Researcher: This site on the methionine sulfoxide reductase MsrA mixes aromatic rings with lysines and arginine, so a binder has to cover greasy surface while satisfying the polar groups around it.

The target is: MKTLSSSFVGAVAGLSAGLFAFFSSGAGAHGQSSGIKTVADLETAVFAGGCFWCVEADFDKIDGVVETVSGYTGGRTDNPTYKTHSEEGHLEAVKVSFDAGEVSFEELVEYFFRNIDPTDAGGQFCDRGNSYTTAVFAQDSEQAEVARAQIDDIEASGVLDEPVVTKIREAAEFFRAEDYHQDYYLKQPAKYRFYRKACRRDARLDDIWGEDPSG

The starting minibinder is: QESESEEGEDLREMARFFIDILSGEDDDPDDGFNEAQLRFIVGVLIELLKNSDDPELRKMAKELEELRKRQ

Here is the predicted structure of the unmutated complex.
């Protein structure tokens, strides 16, 4: 389940060279100090939600998300780049490393759906094409089940005018995008703010999900 | 005002970036935008600059329009 798709999670995983840095719930009585966690001790989620600058920025706001990596996944090749990935069938995606004790995958999936247009099969917002389509790349069967349940709940609610077309896909190799794409919203804040507003991402999300503080 | 200056400064900064890119004077080989994104963003930027109360921003809009025609 969680252990199938993550490097680990549990008391044993906290015994590395960072022994003082990690604390596992239920096993926290190891005498190991808790507090500092490494990426290797965290769970992984992979989401494709259009422009990975925006998806990265959105997930970085969540307490319990420790690291985000923008990249390419789901295509046919092993060396995708920003210029080649789309023709090779890869999607822009974000790999999210998170502390399951602070935020659950279910919460991440709910947040993900509220921050995409799940009815758009052709892209996301101003970004058109296959590489900007939406998917949850489930790292194990539990993640697939949670993502399916979220889609079912959304469709049962009647909040959307169209069916959910976001795919639940099997985990695939994740390829880190070029360094200049990482943390773009922090490195190039004026370009990022202008792009996000010009693309009308937030305005469209309000239309889709309602203008209630969704927000 | 500081807040109004920040919005105008952002537009001026964007205009400068895209003028440099389209004129070929930018040494940065990659600004992070693909071709479709660049075309879309420049179009939006031109409209915002054309409607600005700041005559320097309107002048930059005309410059961007001319550079776009050369593409």
């Amino acid at each position: 389940m969680k252990t199938l798709s993550s490097s680990f999670v549990g008391a044993v995983a906290g015994l590395s060279a960072g022994l003082f840095a990690f604390f596992s719930s239920g096993a926290g009585a190891h005498g190991q100090s808790s507090g500092i966690k490494t990426v290797a001790d965290l769970e992984t989620a992979v989401f494709a939600g259009g422009c990975f600058w925006c998806v990265e920025a959105d997930f970085d706001k969540i307490d319990g998300v420790v690291e985000t990596v923008s990249g390419y996944t789901g295509g046919r090749t092993d060396n995708p780049t920003y210029k080649t990935h789309s023709e090779e069938g890869h999607l822009e995606a974000v790999k999210v490393s998170f502390d399951a004790g602070e935020v659950s995958f279910e919460e991440l999936v709910e947040y993900f759906f509220r921050n995409i247009d799940p009815t758009d099969a052709g892209g996301q917002f101003c970004d058109r094409g296959n590489s900007y389509t939406t998917a949850v790349f489930a790292q194990d069967s539990e993640q697939a089940e949670v993502a399916r349940a979220q889609i079912d709940d959304i469709e049962a609610s009647g909040v959307l005018d169209e069916p959910v077309v976001t795919k639940i896909r099997e985990a695939a190799e994740f390829f880190r995008a070029e360094d200049y794409h990482q943390d773009y919203y922090l490195k190039q804040p004026a370009k990022y703010r202008f792009y996000r507003k010009a693309c009308r991402r937030d305005a469209r999300l309000d239309d889709i999900w309602g203008e209630d503080p969704s927000g | 005002q500081e807040s109004e200056s920040e919005e105008g400064e952002d537009l001026r900064e964007m205009a400068r970036f895209f003028i440099d890119i389209l004129s070929g004077e930018d040494d940065d080989p990659d600004d992070g935008f693909n071709e479709a994104q660049l075309r879309f963003i420049v179009g939006v930027l031109i409209e915002l600059l054309k409607n600005s109360d700041d005559p320097e921003l309107r002048k930059m809009a005309k410059e961007l329009e001319e550079l776009r025609k050369r593409q």

Modeller: Every structure and binding effect here is predicted, and none is measured. The binder meets the site with two helices and the loop between them. Substitutions are always in the binder, and the partners they touch belong to the target. Each round builds on the parent sequence, the best design so far.

Researcher: Binder F33, in the loop, rests on target W53 and Y195, and I41, in the second helix, on F194 and Y195. True or false: F33L with I41K would boost affinity.

Modeller: False; predicted affinity falls sharply, and no reliable complex emerges. Losing a ring and putting a charge among aromatics could both contribute.

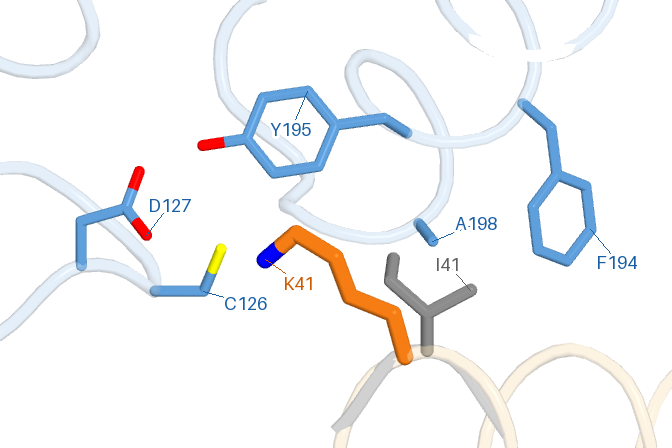
I41K, overlaid on the parent's pose near target F194 and Y195, with the old side chain gray, the new one orange and target residues blue. Throughout, dashed lines are the polar contacts of just the one model drawn; the text follows the consensus of the predictions, so the two can differ.

Researcher: In the second helix, Q37 hydrogen-bonds to target Y82, D127 and Y132, and L45 touches F194. Is Q37I with L45W expected to increase affinity?

Modeller: No; a large decrease is expected, with the binder's placement uncertain. Isoleucine's side chain cannot make those bonds, and tryptophan may crowd F194.

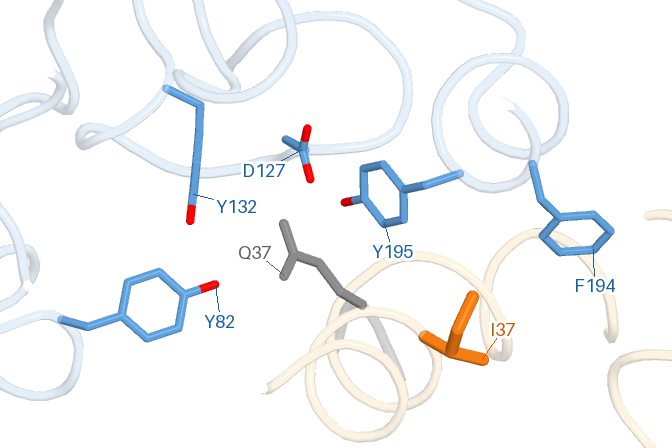
Q37I beside target Y82, D127 and Y132.

Researcher: M14, in the first helix, lies against target A190, K191 and F194. Should I prioritize M14Q with F33K, I41W and L45I?

Modeller: No, deprioritize it; predicted binding falls steeply. No dependable pose remains, and with four hydrophobic contacts altered, the cause cannot be isolated.

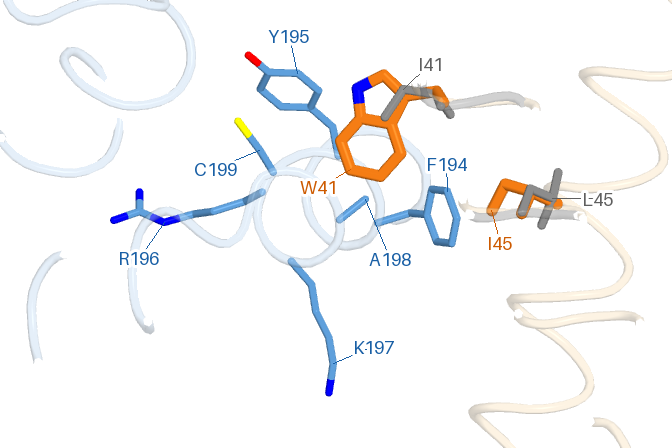
I41W and L45I, overlaid on the parent's pose near target F194, Y195 and A198.

Researcher: D10, in the first helix, forms a salt bridge with target R193, and loop residue D30 touches Y180. D10W with D30M: good idea or bad idea?

Modeller: Bad idea; modelled binding drops. W10 lies on R193, F194 and K197, and binder F18 gains F194, but M30 has no steady partner. The added packing apparently fails to repay the lost interactions.

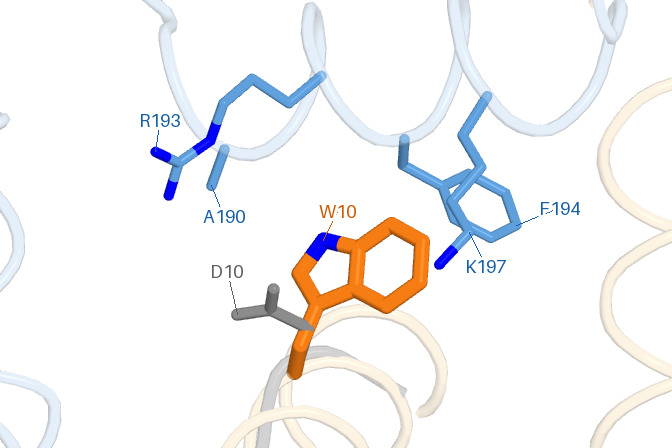
D10W near target R193, F194 and K197, with the parent overlaid on the new pose.

Researcher: E9, in the first helix, has no steady partner, while L45 leans on target F194. Would E9D with L45A be a gain or a loss?

Modeller: A predicted gain, and both enter the parent sequence. D9 still has no partner, and A45 keeps F194. Binder F18 gains F194, D10 gains A190 and Q37 gains Y195, while M14 loses A190, D30 loses Y180 and I41 loses Y195. Alanine may let the helices settle differently around F194, though its effect is not separated from that of E9D.

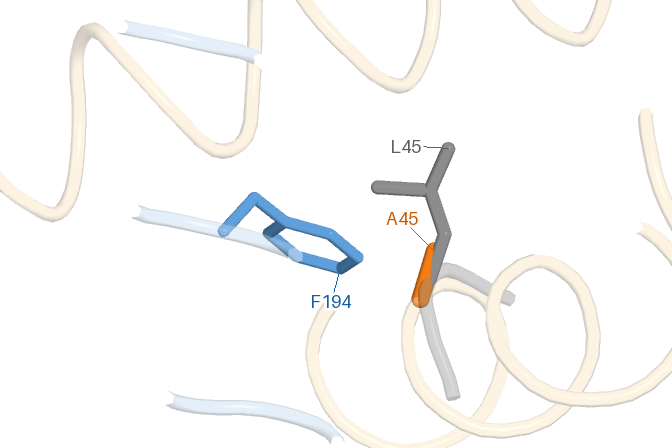
L45A beside target F194.

Researcher: Binder D10 pairs with target R193, E13 grazes A190, M14 covers K191 and F194, and Q37 retains its hydrogen bonds. True or false: D10F, E13N, M14R and Q37M would boost affinity.

Modeller: False; computed affinity plunges, leaving no trustworthy pose. Plausibly the lost polar bonds hurt, as might arginine beside target K191.

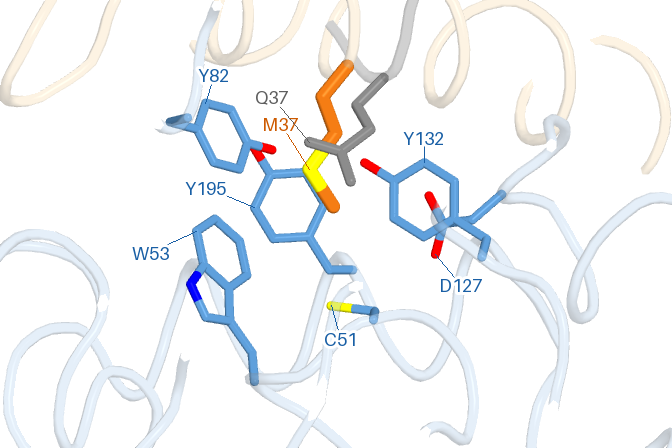
Q37M among target Y82, D127, Y132 and Y195.

Researcher: Binder E13 only brushes target A190, and I41 rests on F194. Is E13F with I41Y expected to increase affinity?

Modeller: No; a large decrease is expected. F13 covers A190 and K191, and Y41 reaches C126, F194, Y195 and A198. However, binder F33, Q37 and F40 lose packing against K191, Y195 and C199 respectively, so the new rings may displace their neighbours.

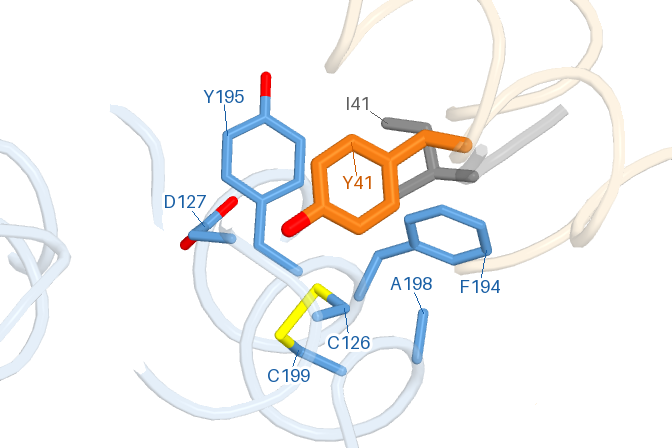
I41Y among target C126, F194, Y195 and A198.

Researcher: Loop residue N34 touches target Y82 and hydrogen-bonds to Y132, while D10 meets A190 and R193. Should I prioritize D10N with N34H?

Modeller: No, deprioritize it; predicted binding falls. H34 keeps those contacts and adds a hydrogen bond to Y82, but N10 merely skims A190 and F194. Binder E6 also loses its salt bridge to R193, so lost charge pairing may outweigh the new bond.

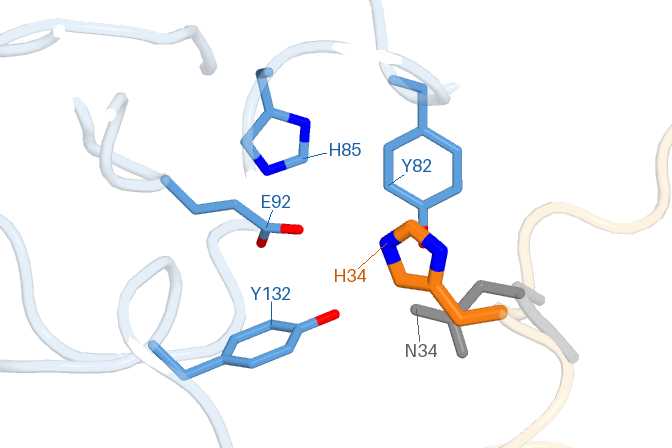
N34H beside target Y82 and Y132.

Researcher: Loop residue D31 currently lacks a steady partner, while Q37 bonds to target Y82, D127 and Y132. D31Y with Q37W: good idea or bad idea?

Modeller: Bad idea; modelled binding drops heavily, with no convincing arrangement. Tryptophan is probably a poor fit for glutamine's polar niche, although D31Y may contribute.

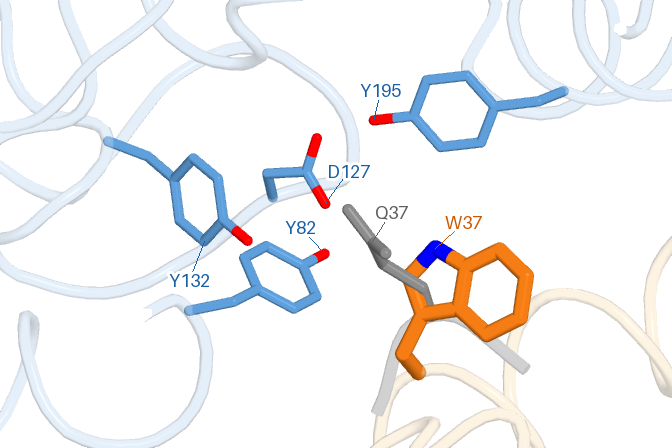
Q37W, overlaid on the parent's pose near target Y82, D127 and Y132.

Researcher: In the first helix, M14 and F17 both lie on target K191, and M14 also meets F194. Would M14Q with F17D be a gain or a loss?

Modeller: A predicted loss. Q14 keeps only F194, D17 hardly reaches K191, and binder I41 loses F194. Covering the lysine's hydrocarbon stem may matter more than offering it an opposite charge.

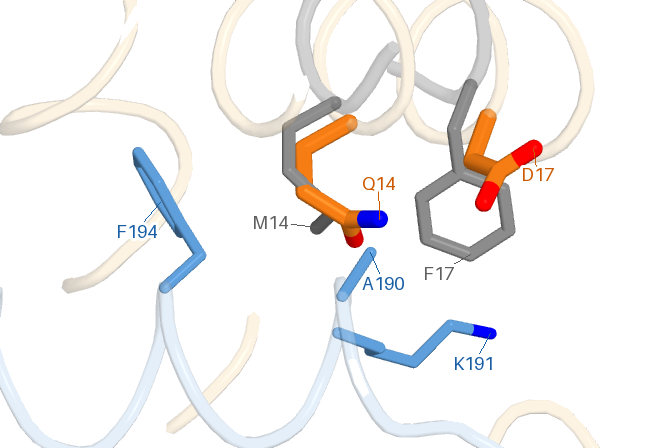
M14Q and F17D near target A190, K191 and F194.

Researcher: Binder E2 and D30 have no steady partners. In the second helix, F40 touches target C126 and C199, and I41 touches F194. True or false: E2Q, D30E, F40Y and I41L would boost affinity.

Modeller: True, predicted affinity goes up, and all four join the parent sequence. Q2 grazes R193 and K197, and E30 reaches Y180. Y40 sits against C126 and A198 and hydrogen-bonds to the A198 backbone, while L41 spans F194 and Y195. Binder Q37 and A45 lose some packing. The new hydroxyl, longer acid and shifted branching could each help, but none can be credited alone.

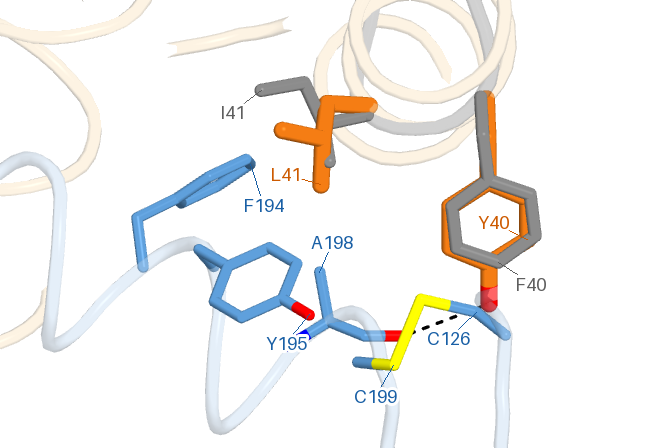
F40Y and I41L among target C126, F194, Y195 and A198.

Researcher: Binder E13 now rests on target A190, M14 on K191 and F194, and F33 on W53, K191 and Y195, while Y40 bonds to A198. Are E13M, M14Y, F33L and Y40W together expected to increase affinity?

Modeller: No; a large decrease is expected, and the pose is unresolved. Removing the tyrosine hydroxyl and the loop's ring are both plausible causes.

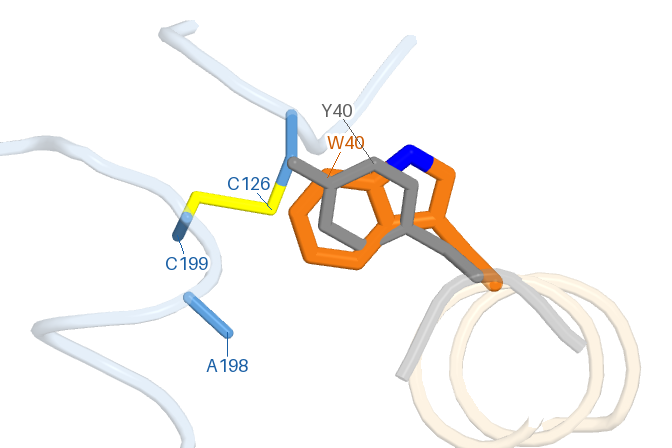
Y40W beside target C126, A198 and C199.

Researcher: Binder Q2 skims target R193 and K197, D10 pairs with R193, and M14 and L41 share F194. Should I prioritize Q2E, D10M, M14F and L41F?

Modeller: No, deprioritize them; predicted binding falls sharply. E2 has no steady partner, and M10 forfeits the salt bridge. F14 adds A190 and F41 adds C126, A198 and C199, yet binder F33 loses K191. As with tyrosine, a ring at 41 may disturb the fit.

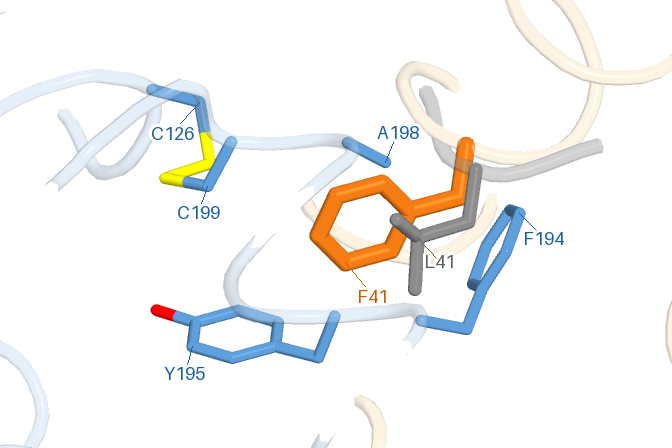
L41F among target C126, F194, Y195, A198 and C199.

Researcher: In the loop, E30 touches target Y180, and F33 lies on W53, K191 and Y195. E30L with F33V: good idea or bad idea?

Modeller: Bad idea; computed binding drops steeply, and the binder cannot be placed reliably. Valine is probably too small to bridge those target rings, though E30L may share the blame.

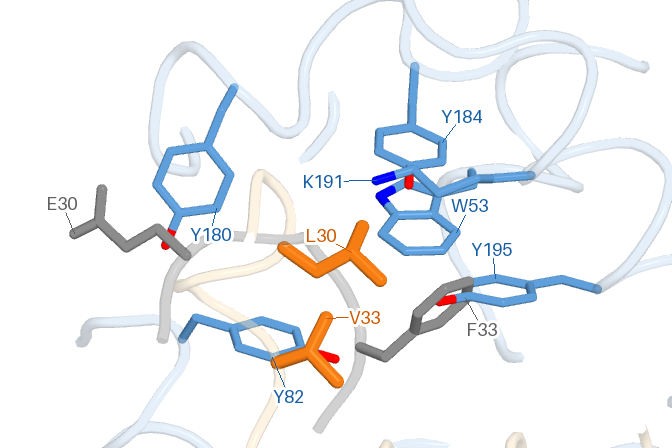
F33V and E30L near target W53, Y180 and Y195.

Researcher: Binder F17 covers target K191, E30 meets Y180, and L41 and L48, in the second helix, both touch F194. Would F17L, E30S, L41A and L48A be a gain or a loss?

Modeller: A predicted loss. L17 keeps K191, but S30 scarcely reaches Y180, A41 retains only Y195, and A48 has no steady partner. Binder A45 regains F194, but the smaller side chains probably leave that ring less well covered.

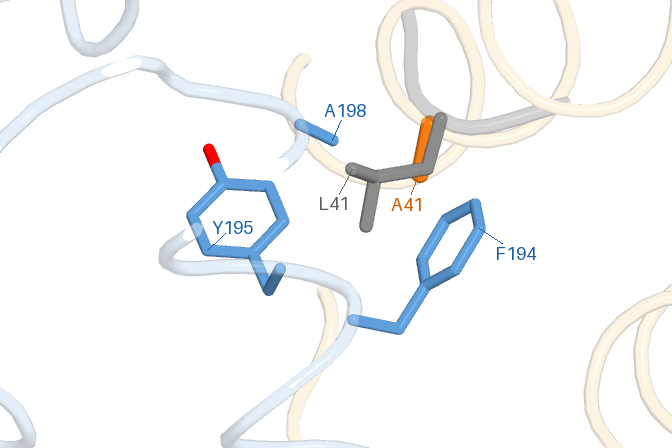
L41A beside target F194, Y195 and A198.

Researcher: In the first helix, E6 and E7 form salt bridges with target R193 and K197, and F18 touches F194. In the loop, the G32 backbone bonds to Y82. True or false: E6L, E7Q, F18H and G32K would boost affinity.

Modeller: False; predicted affinity goes far down, without a credible pose. Both acids are gone, and lysine may disfavor a loop shape that glycine allows.

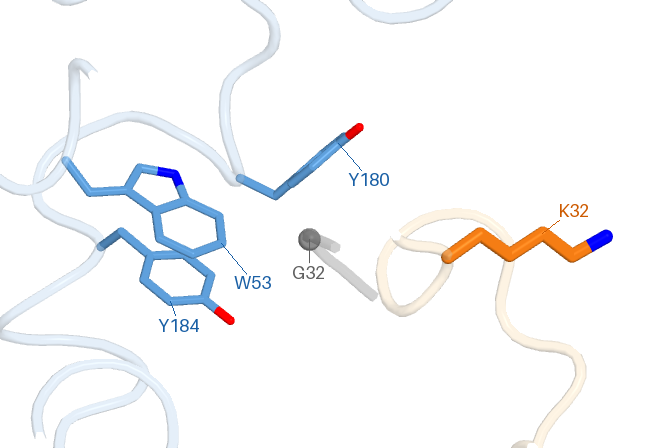
G32K, overlaid on the parent's pose near target W53, Y180 and Y184.

Researcher: Binder Q2 brushes target R193 and K197, Q37 bonds to Y82 and D127, V44 rests on A198, and A45 grazes F194. Are Q2Y, Q37M, V44F and A45Y together expected to increase affinity?

Modeller: No; a large decrease is expected. Y2 lies on K197, M37 on Y195, F44 on F194 and A198, and Y45 on F194. This packing seemingly cannot replace the hydrogen bonds of Q37 and the salt bridge from binder E6 to R193, which also disappears.

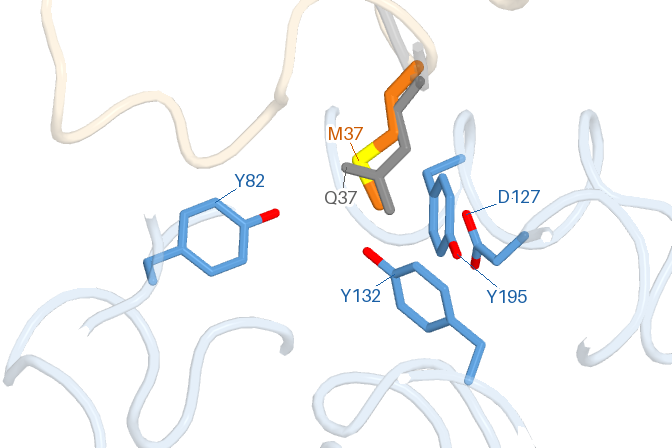
Q37M near target Y82, D127, Y132 and Y195.

Researcher: Which design comes out best overall?

Modeller: The one carrying E2Q, E9D, D30E, F40Y, I41L and L45A. It is predicted to bind far better than the start, with a confidently modelled interface.

Its sequence is: QQSESEEGDDLREMARFFIDILSGEDDDPEDGFNEAQLRYLVGVAIELLKNSDDPELRKMAKELEELRKRQ

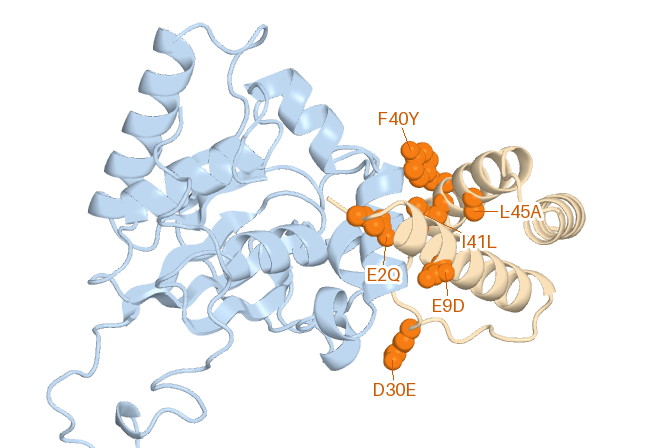
The final complex, with the target pale blue, the binder pale orange and side chains that differ from the start as orange spheres.

Researcher: So what does this target want from a binder?

Modeller: The substitutions come in groups, so preferences at single positions are inferences. The predictions favor acids at binder positions 6, 7 and 10, facing target R193 and K197, and hydrophobic M14, F17 and F18 over K191 and F194. In the loop, they favor glutamate at 30 reaching Y180, glycine at 32, and phenylalanine at 33 against W53 and Y195.

In the second helix, they favor glutamine at 37 for target Y82 and D127, tyrosine at 40 for the A198 backbone, and leucine at 41 across F194 and Y195, with alanine at 45 and aliphatic side chains at 44 and 48. They argue against replacing F33 or Q37, neutralizing the salt-bridging acids, or putting a ring or lysine at 41, even where a larger side chain touches more of the target.